Fitting a nanobody to an Xcc1710-like domain

The starting design is a 121-residue nanobody that lies against its target, an Xcc1710-like domain-containing protein from Gammaproteobacteria, using both its framework and its CDR loops.

Target sequence: MHFAEDRDIGEFAIRRYGPEGIEVNETLYPGPLLLTPERLETTGLPATLEALDEACLRPWLADRPEILLLGTGSRLRFPDPRLIAWVEAAGTGCEVMDTPAACRTWNILASDRRRVVALLFPL

Starting nanobody: QVQLVESGGGSVQAGGSLRLSCAASGVTVEDVDMGWFRQAPGKQREFVAAIVDEKGITYYADSVKGRFTITRDNAKNTMYLQMDSLKPEDTAVYYCNAQVEGEENPLGTYWGQGTQVTVSS

The two are predicted to dock like this:
């Protein structure tokens, strides 16, 4: 039987998600959540996907991460296509998923300090 | 119980190929997000490739893009990493990983025991 420890997901491991919010490292976050390999942020974020714009994302994309991972809540939804185009023109891959898929993808992609930024809207 | 068992490692000359396998039990590979990681001596473990979502969306580290291909075979419940054009820098222990949604508890992160890949110049 081979069973690996889960301590190696990275600094900000997503432990669960549900109607109550997203749990990162023993703390539950009920609202929108932004993660980088070095930071977790809950303030200054748009309350909804529809309010997301370039001004909100610009500080987080300044270091040109490889991927912006966008969790759109309980269902897959797409932001304004012009926003996606702007992100990709700056050299960052924009991946859009529902939030459960984004949480699982975050745990895989961020575990080795890959340059991923995740913006996760709650379920 | 979720188990991941890697196989297919070995020694090859630079420019050669290997295919790694990660046989899963306790989960269906189509239903979980999976990836390959590697750790060279004295270095931190690094991401290599992932296959996520039921549609099989793939991601690759820049260092392996174009040389490595991640796939899964749902009938055999196995994930693969085809490694072509191998370089000495690819020498590492390779681990498979799965992110599994638990019934009672949060996301489960599972690792295999690893398989050694050695690429000689």
């Amino acid at each position: 039987m081979h069973f690996a420890e889960d301590r190696d997901i990275g600094e900000f491991a997503i432990r669960r998600y549900g109607p109550e919010g997203i749990e990162v490292n023993e703390t539950l976050y009920p609202g929108p959540l932004l993660l980088t390999p070095e930071r977790l942020e809950t303030t200054g974020l748009p309350a909804t996907l529809e309010a997301l714009d370039e001004a909100c994302l610009r500080p987080w994309l300044a270091d040109r991460p490889e991927i912006l991972l966008l969790g759109t809540g309980s269902r897959l939804r797409f932001p304004d296509p012009r926003l996606i185009a702007w992100v990709e023109a700056a050299g960052t891959g924009c991946e859009v998923m529902d939030t459960p898929a984004a949480c699982r993808t975050w745990n895989i992609l961020a575990s080795d300090r890959r340059r991923v930024v995740a913006l996760l809207f709650p379920l | 119980q979720v188990q991941l068992v890697e196989s297919g490692g070995g020694s090859v000359q630079a420019g050669g190929s290997l295919r790694l396998s990660c046989a899963a039990s306790g989960v269906t590979v189509e239903d979980v997000d999976m990836g390959w990681f590697r750790q060279a001596p004295g270095k931190q473990r690094e991401f290599v490739a992932a296959i996520v979502d039921e549609k099989g969306i793939t991601y690759y580290a820049d260092s392996v893009k174009g040389r490595f291909t991640i796939t899964r075979d749902n009938a055999k419940n196995t994930m693969y990493l085809q490694m072509d054009s191998l370089k000495p820098e690819d020498t590492a222990v390779y681990y498979c990983n799965a992110q599994v949604e638990g019934e009672e508890n949060p996301l489960g992160t599972y690792w295999g025991q690893g398989t050694q890949v050695t690429v000689s110049s």

All structures and binding outcomes here come from computation, and none has been measured. Numbering is sequential along each chain, with no antibody scheme.

The binder's F37, F47 and Q99 gather around I108 on a target helix, while its D33 and E101 form salt bridges with target R104. In CDR3, L107 rests among target I14, Y17 and R104. In CDR2, Y59 covers target I67, E95 and L109. Each mutant is built from and compared with the working design, the best one so far.

1. Problem: Would Y110H in the binder disrupt binding to the target? Solution: Yes, binding is predicted to weaken. Y110, in CDR3, lies against target F3, and the smaller, more polar histidine may be a poorer partner for that ring. The mutant cannot be placed reliably on the target, so this remains an inference. Y110 stays.

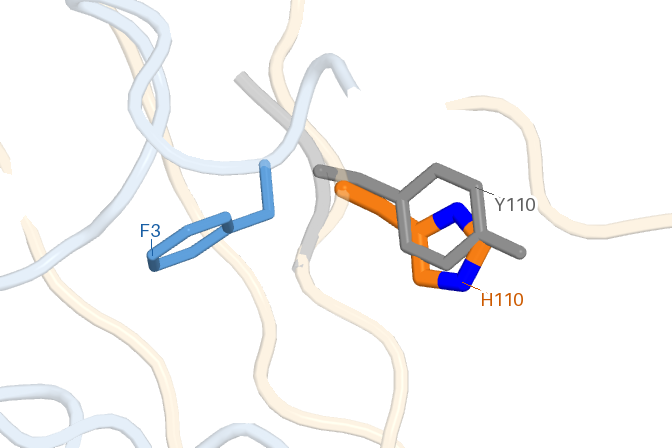
Binder mutation Y110H beside target F3, with the old side chain gray, the new one orange and the target residue blue. In every panel, a dashed line is a polar contact in that particular model; a bond that most other predictions lack is treated as absent in the text.

2. Problem: If you try D33L and V52G in the binder, what outcome do you anticipate? Solution: A large predicted decline. Leucine cannot reproduce the salt bridge from D33 to target R104, and glycine removes a side chain that grazes target M97, T105 and I108. No dependable bound arrangement emerges, and either mutation could be responsible. Both are dropped.

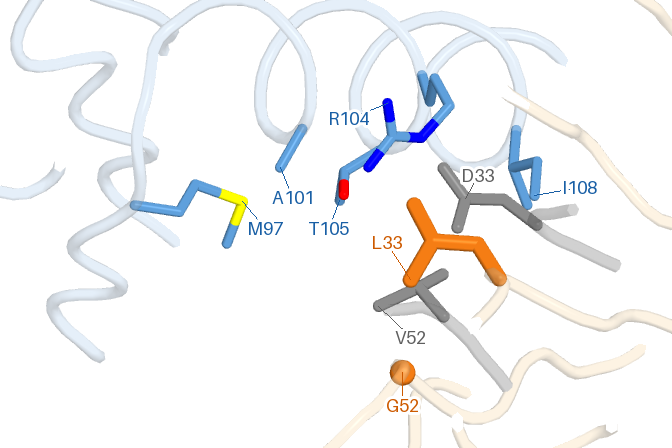
D33L and V52G with target M97, A101, R104, T105 and I108.

3. Problem: Consider L107Y. Does it raise, lower or preserve binding? Solution: It lowers predicted binding sharply. The binder's L107 nestles against target I14, Y17 and R104, and its backbone hydrogen-bonds to that of target R15. The mutant's placement is uncertain, but a long, rigid tyrosine plausibly overfills this spot. Leucine stays.

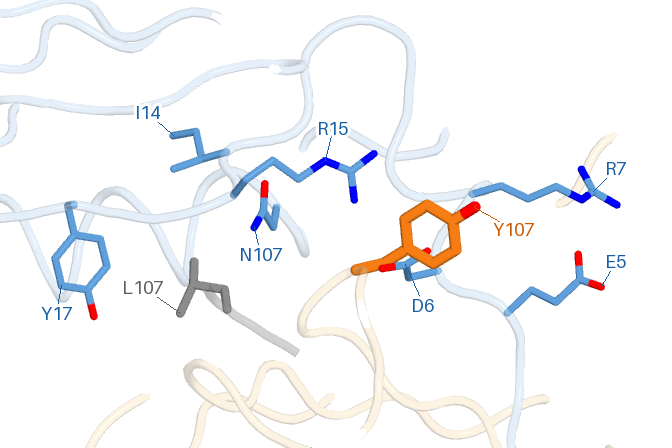
L107Y, laid onto the earlier design's pose, with target E5, D6, R7, I14, R15, Y17 and N107.

4. Problem: Does P106R improve binding? Solution: Yes, predicted binding improves. Proline and arginine at this CDR3 position both lean on target R16, and arginine brings positive charges close together, so the contacts do not explain the gain. Removing proline's backbone constraint may help the loop settle. P106R joins the working design.

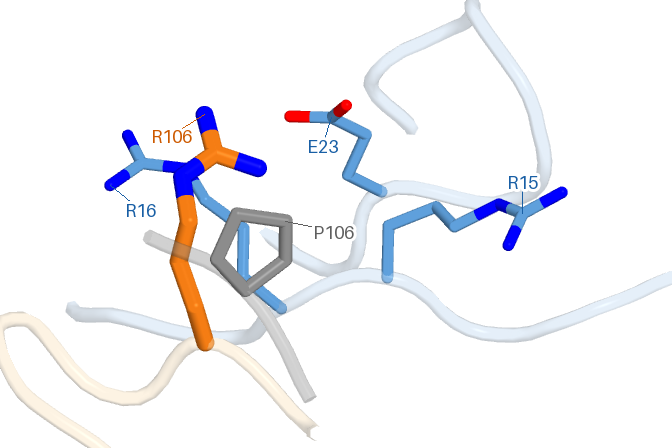
P106R with target R15, R16 and E23.

5. Problem: Does the mutant with Q99A and E104G bind less well than the working design? Solution: Yes, it is predicted to bind less well. Alanine still meets target I108 but loses the packing and hydrogen bond that Q99 offers target N107. Binder E104 only brushes target R16 and Y17, and glycine brushes R16 alone. Binder L107 gains contact with target R15. Losing target N107 seems the likelier cause, though the mutations are not separated. Neither is kept.

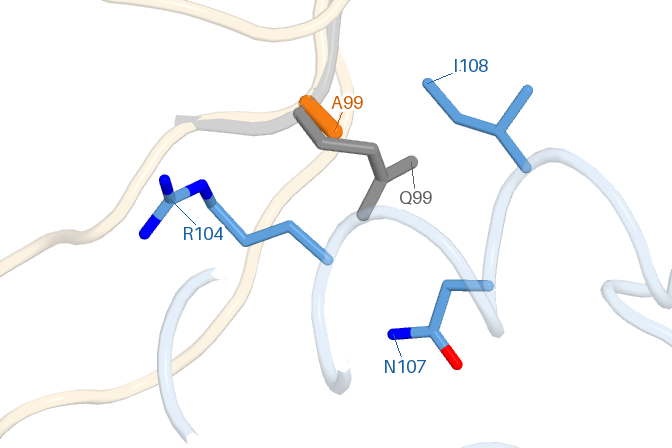
Q99A with target R104, N107 and I108.

6. Problem: Would Y59S with R106N disrupt binding? Solution: Yes, predicted binding falls steeply. Serine is probably too small to cover target I67, E95 and L109 as Y59 does, while asparagine replaces an arginine resting on target R16. With no trustworthy model of this complex and both mutations made at once, the cause stays open. Both are discarded.

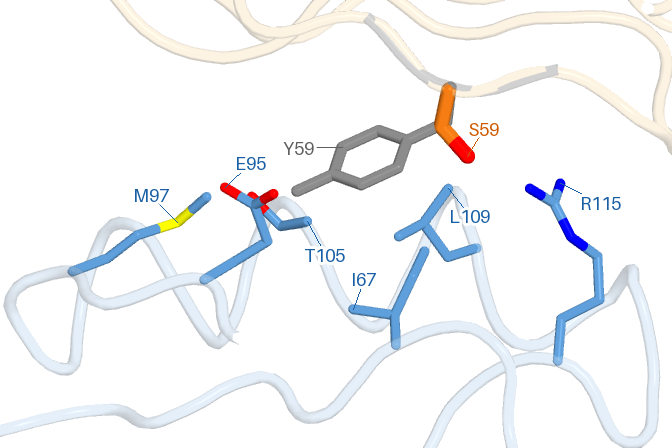
Y59S, laid onto the earlier design's pose, with target I67, E95, M97, T105, L109 and R115.

7. Problem: If you try D31L and K55R, what do you expect? Solution: A predicted improvement. Binder position 31, in CDR1, has no lasting target contact before or after. K55, in CDR2, has none either, but arginine there hydrogen-bonds to the backbone of target V96. Its longer reach and broad guanidinium group may suit that strand, though D31L could contribute indirectly. Both enter the working design.

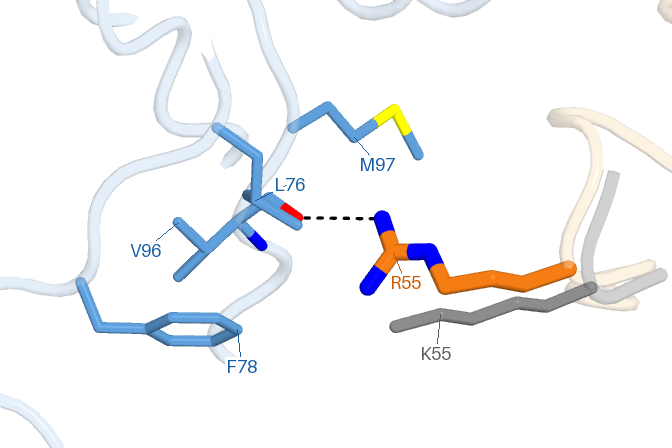
K55R with target L76, F78, V96 and M97.

8. Problem: Consider M34L. Does it raise, lower or preserve binding? Solution: It lowers computed binding. Either residue at this CDR1 position only skims target I108, and the differences appear elsewhere. Binder V52 loses its packing against target T105, while binder F47 gains target I108 and binder N105 pairs its backbone with that of target Y17. Branched leucine may shift the nanobody's internal packing, but these mixed changes give no clear explanation. M34 stays.

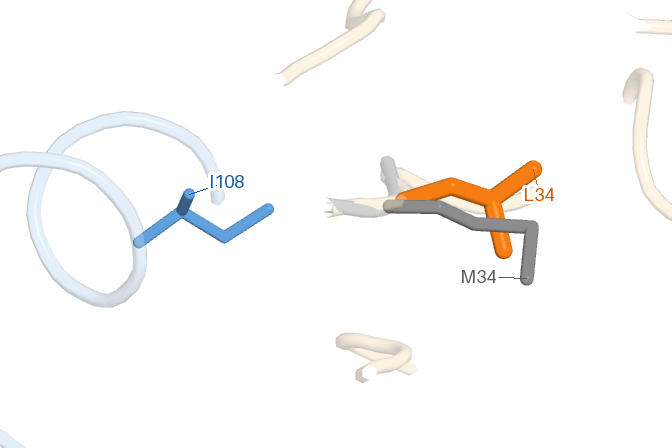
M34L with target I108.

9. Problem: Does L107Q improve binding? Solution: No, it makes predicted binding far worse. Glutamine keeps the backbone hydrogen bond to target R15 and still touches target R15 and Y17, but lets go of target I14, C103 and R104. The hydrogen bond from binder Y59 to target E95 also disappears, as does the salt bridge from binder E104 to target R16. Together with L107Y, this suggests a site suited to a compact, nonpolar side chain. L107 is retained.

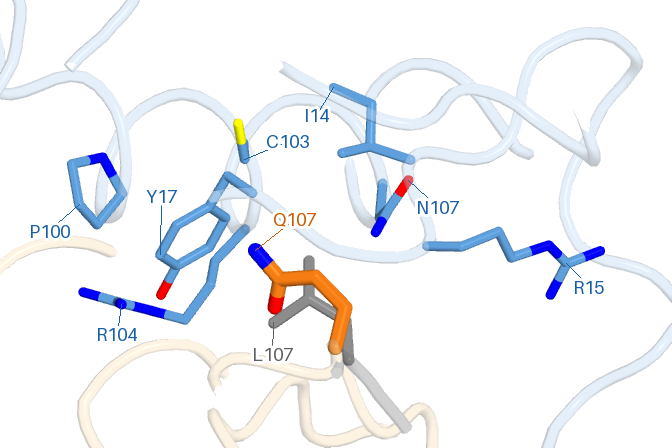
L107Q with target I14, R15, Y17, P100, C103, R104 and N107.

10. Problem: Does the mutant with Q99E and R106S bind less well than the working design? Solution: Yes, its modelled binding is weaker. Like glutamine, glutamate lies against target R104, N107 and I108 and hydrogen-bonds to N107. Serine removes the positive charge near target R16 and only grazes target R15 and R16, while binder N105 gains backbone pairing with target Y17. These contacts do not account for the decline. Neither mutation is kept.

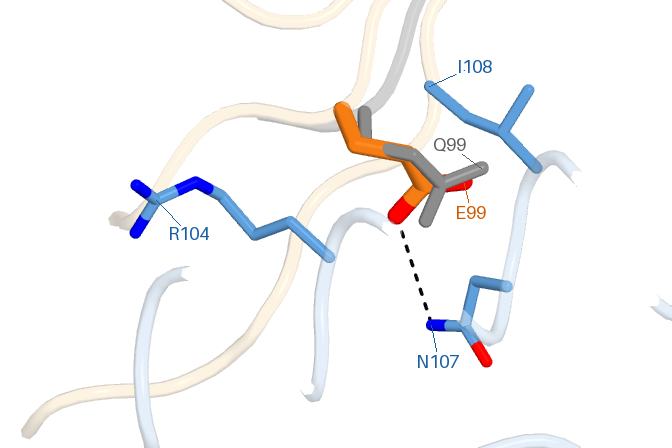
Q99E with target R104, N107 and I108.

11. Problem: Would V32Y with N105G disrupt binding? Solution: No, the pair is predicted to enhance it. Binder V32 scarcely reaches target R104, and tyrosine makes no persistent contact. Binder N105 rests on target Y17 and hydrogen-bonds to its backbone, whereas glycine gives up that packing and bonds backbone to backbone. Glycine's flexibility may ease pairing with the target strand, but neither mutation can be credited alone. Both are carried forward.

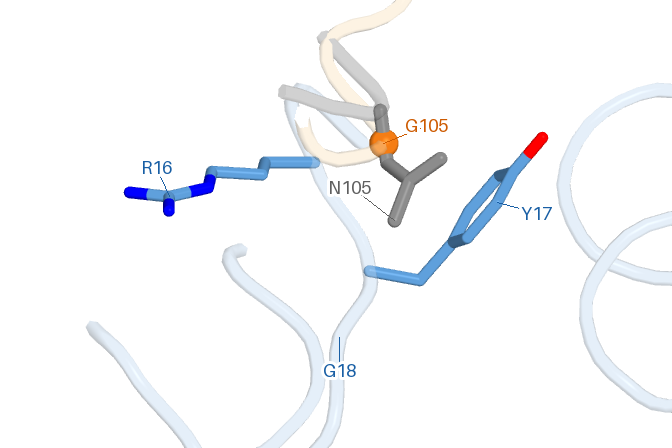
N105G with target R16, Y17 and G18.

12. Problem: If you try E104Y and G105V, what outcome do you anticipate? Solution: A large decline in predicted binding. Binder E104 holds target R16 through a salt bridge and a hydrogen bond from its own backbone, while tyrosine hardly reaches that arginine. Valine keeps the backbone pairing with target Y17 and adds packing. The lost charge pair is a plausible cause, although branched valine may also strain the loop. Both are dropped.

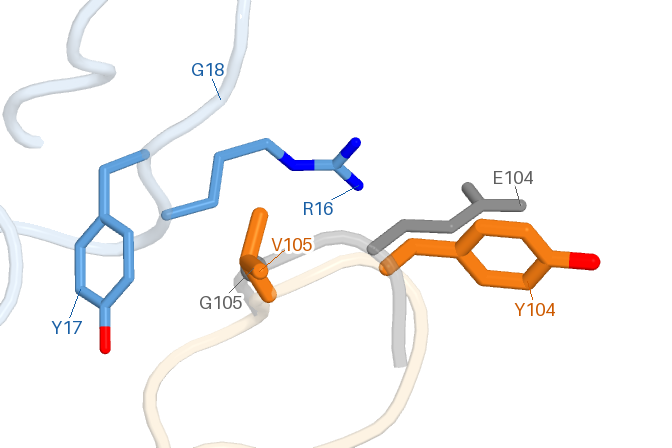
G105V and E104Y with target R16, Y17 and G18.

13. Problem: Consider Y59F with G105N. Does the pair raise, lower or preserve binding? Solution: It roughly preserves predicted binding. Phenylalanine loses the hydrogen bond to target E95, but still covers target I67, E95 and L109 and adds M97 and T105. Asparagine again lies against target Y17 and bonds to its backbone. The ring at binder position 59 may matter more than the hydroxyl, unless the mutations offset each other. The working design is unchanged.

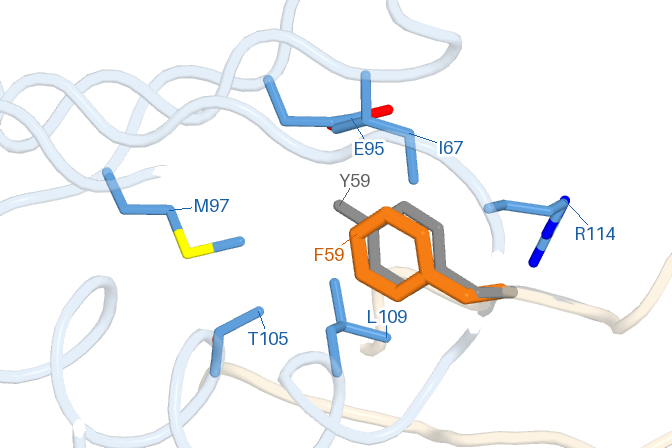
Y59F with target I67, E95, M97, T105, L109 and R114.

14. Problem: Does Q99D with G105N improve binding? Solution: No, computed binding is much worse. The shorter aspartate keeps contact with target R104 and the hydrogen bond to target N107, but no longer packs against N107 or I108. Asparagine touches target Y17 without a hydrogen bond. Binder F37 loses target I108, binder L107 loses target C103, and binder Y59 loses its bond to target E95, although binder R106 gains a salt bridge with target E23. Since G105N is tolerated alongside Y59F, suspicion falls mainly on Q99D. Neither is kept.

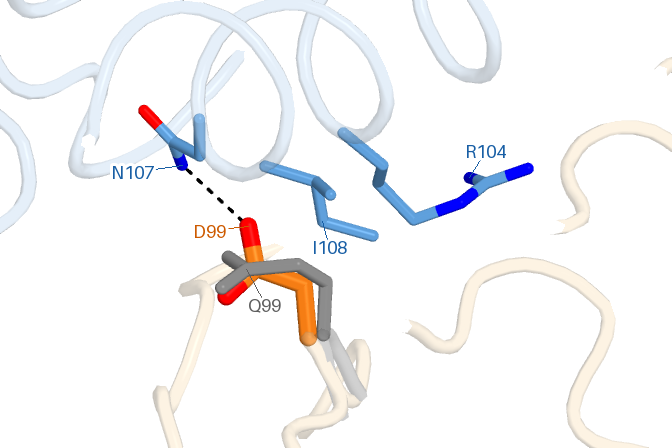
Q99D with target R104, N107 and I108.

15. Problem: Does the mutant with D53F and G105D bind less well than the working design? Solution: Yes, it is predicted to bind far less well. Binder D53 lightly touches target M97 and A101, and phenylalanine finds no stable contact. Aspartate at binder position 105 loses the backbone pairing and merely skirts target R15, R16 and Y17. Binder Y32 gains target R104, but binder V52 loses target T105 and binder Y59 loses its bond to target E95. Broken strand pairing could explain the drop, though D53F may share the blame. Both are discarded.

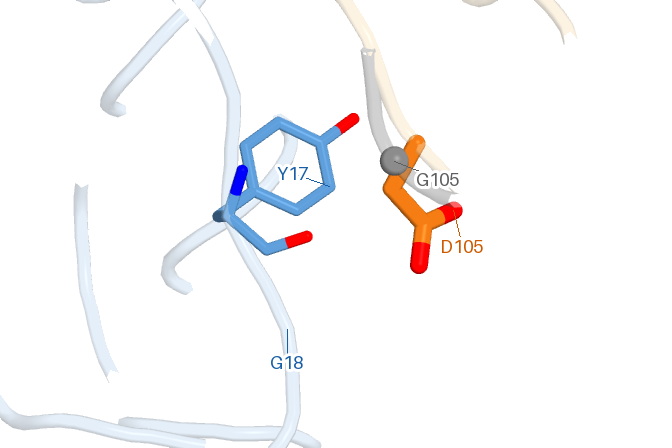
G105D with target Y17 and G18.

The best design overall is mutant 11, which carries D31L, V32Y, K55R, N105G and P106R. It is predicted to bind far better than the starting nanobody, and its interface is modelled with confidence.

Final nanobody: QVQLVESGGGSVQAGGSLRLSCAASGVTVELYDMGWFRQAPGKQREFVAAIVDERGITYYADSVKGRFTITRDNAKNTMYLQMDSLKPEDTAVYYCNAQVEGEEGRLGTYWGQGTQVTVSS

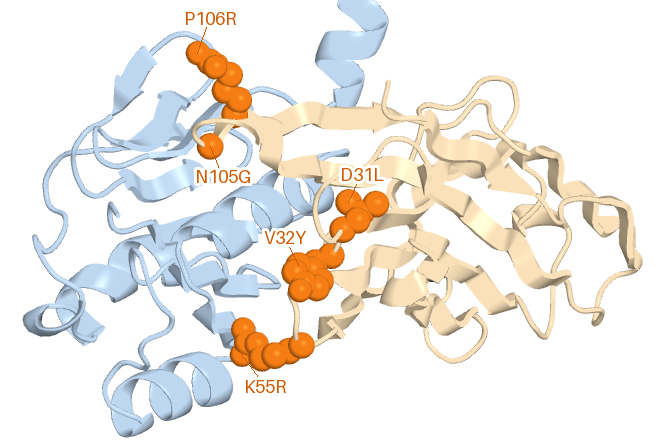
The whole final complex, with the target pale blue, the binder pale orange and the side chains that differ from the start as orange spheres.

The predictions favor a binder that engages both the target's R15 to Y17 strand and its helix around R104 to L109. Along the strand, they favor leucine at binder position 107, where both tyrosine and glutamine cost heavily, and arginine over proline at 106. Evidence from paired mutations also points to glutamate at binder position 104, facing target R16, and to a residue at 105 that bonds to the backbone of target Y17, with glycine serving well and asparagine sometimes tolerated.

Around the helix, the favored binder has acidic D33 and E101 beside target R104, Q99 spanning target N107 and I108, and aromatic F37 and F47 covering the nonpolar surface. It also keeps M34, has an aromatic ring at position 59 over target I67 and L109, and uses R55 to reach the backbone of target V96. The predictions argue against removing the acid at binder position 33 or 104, shrinking 59, or shortening or charging 99, although each of those changes is tested only alongside another mutation.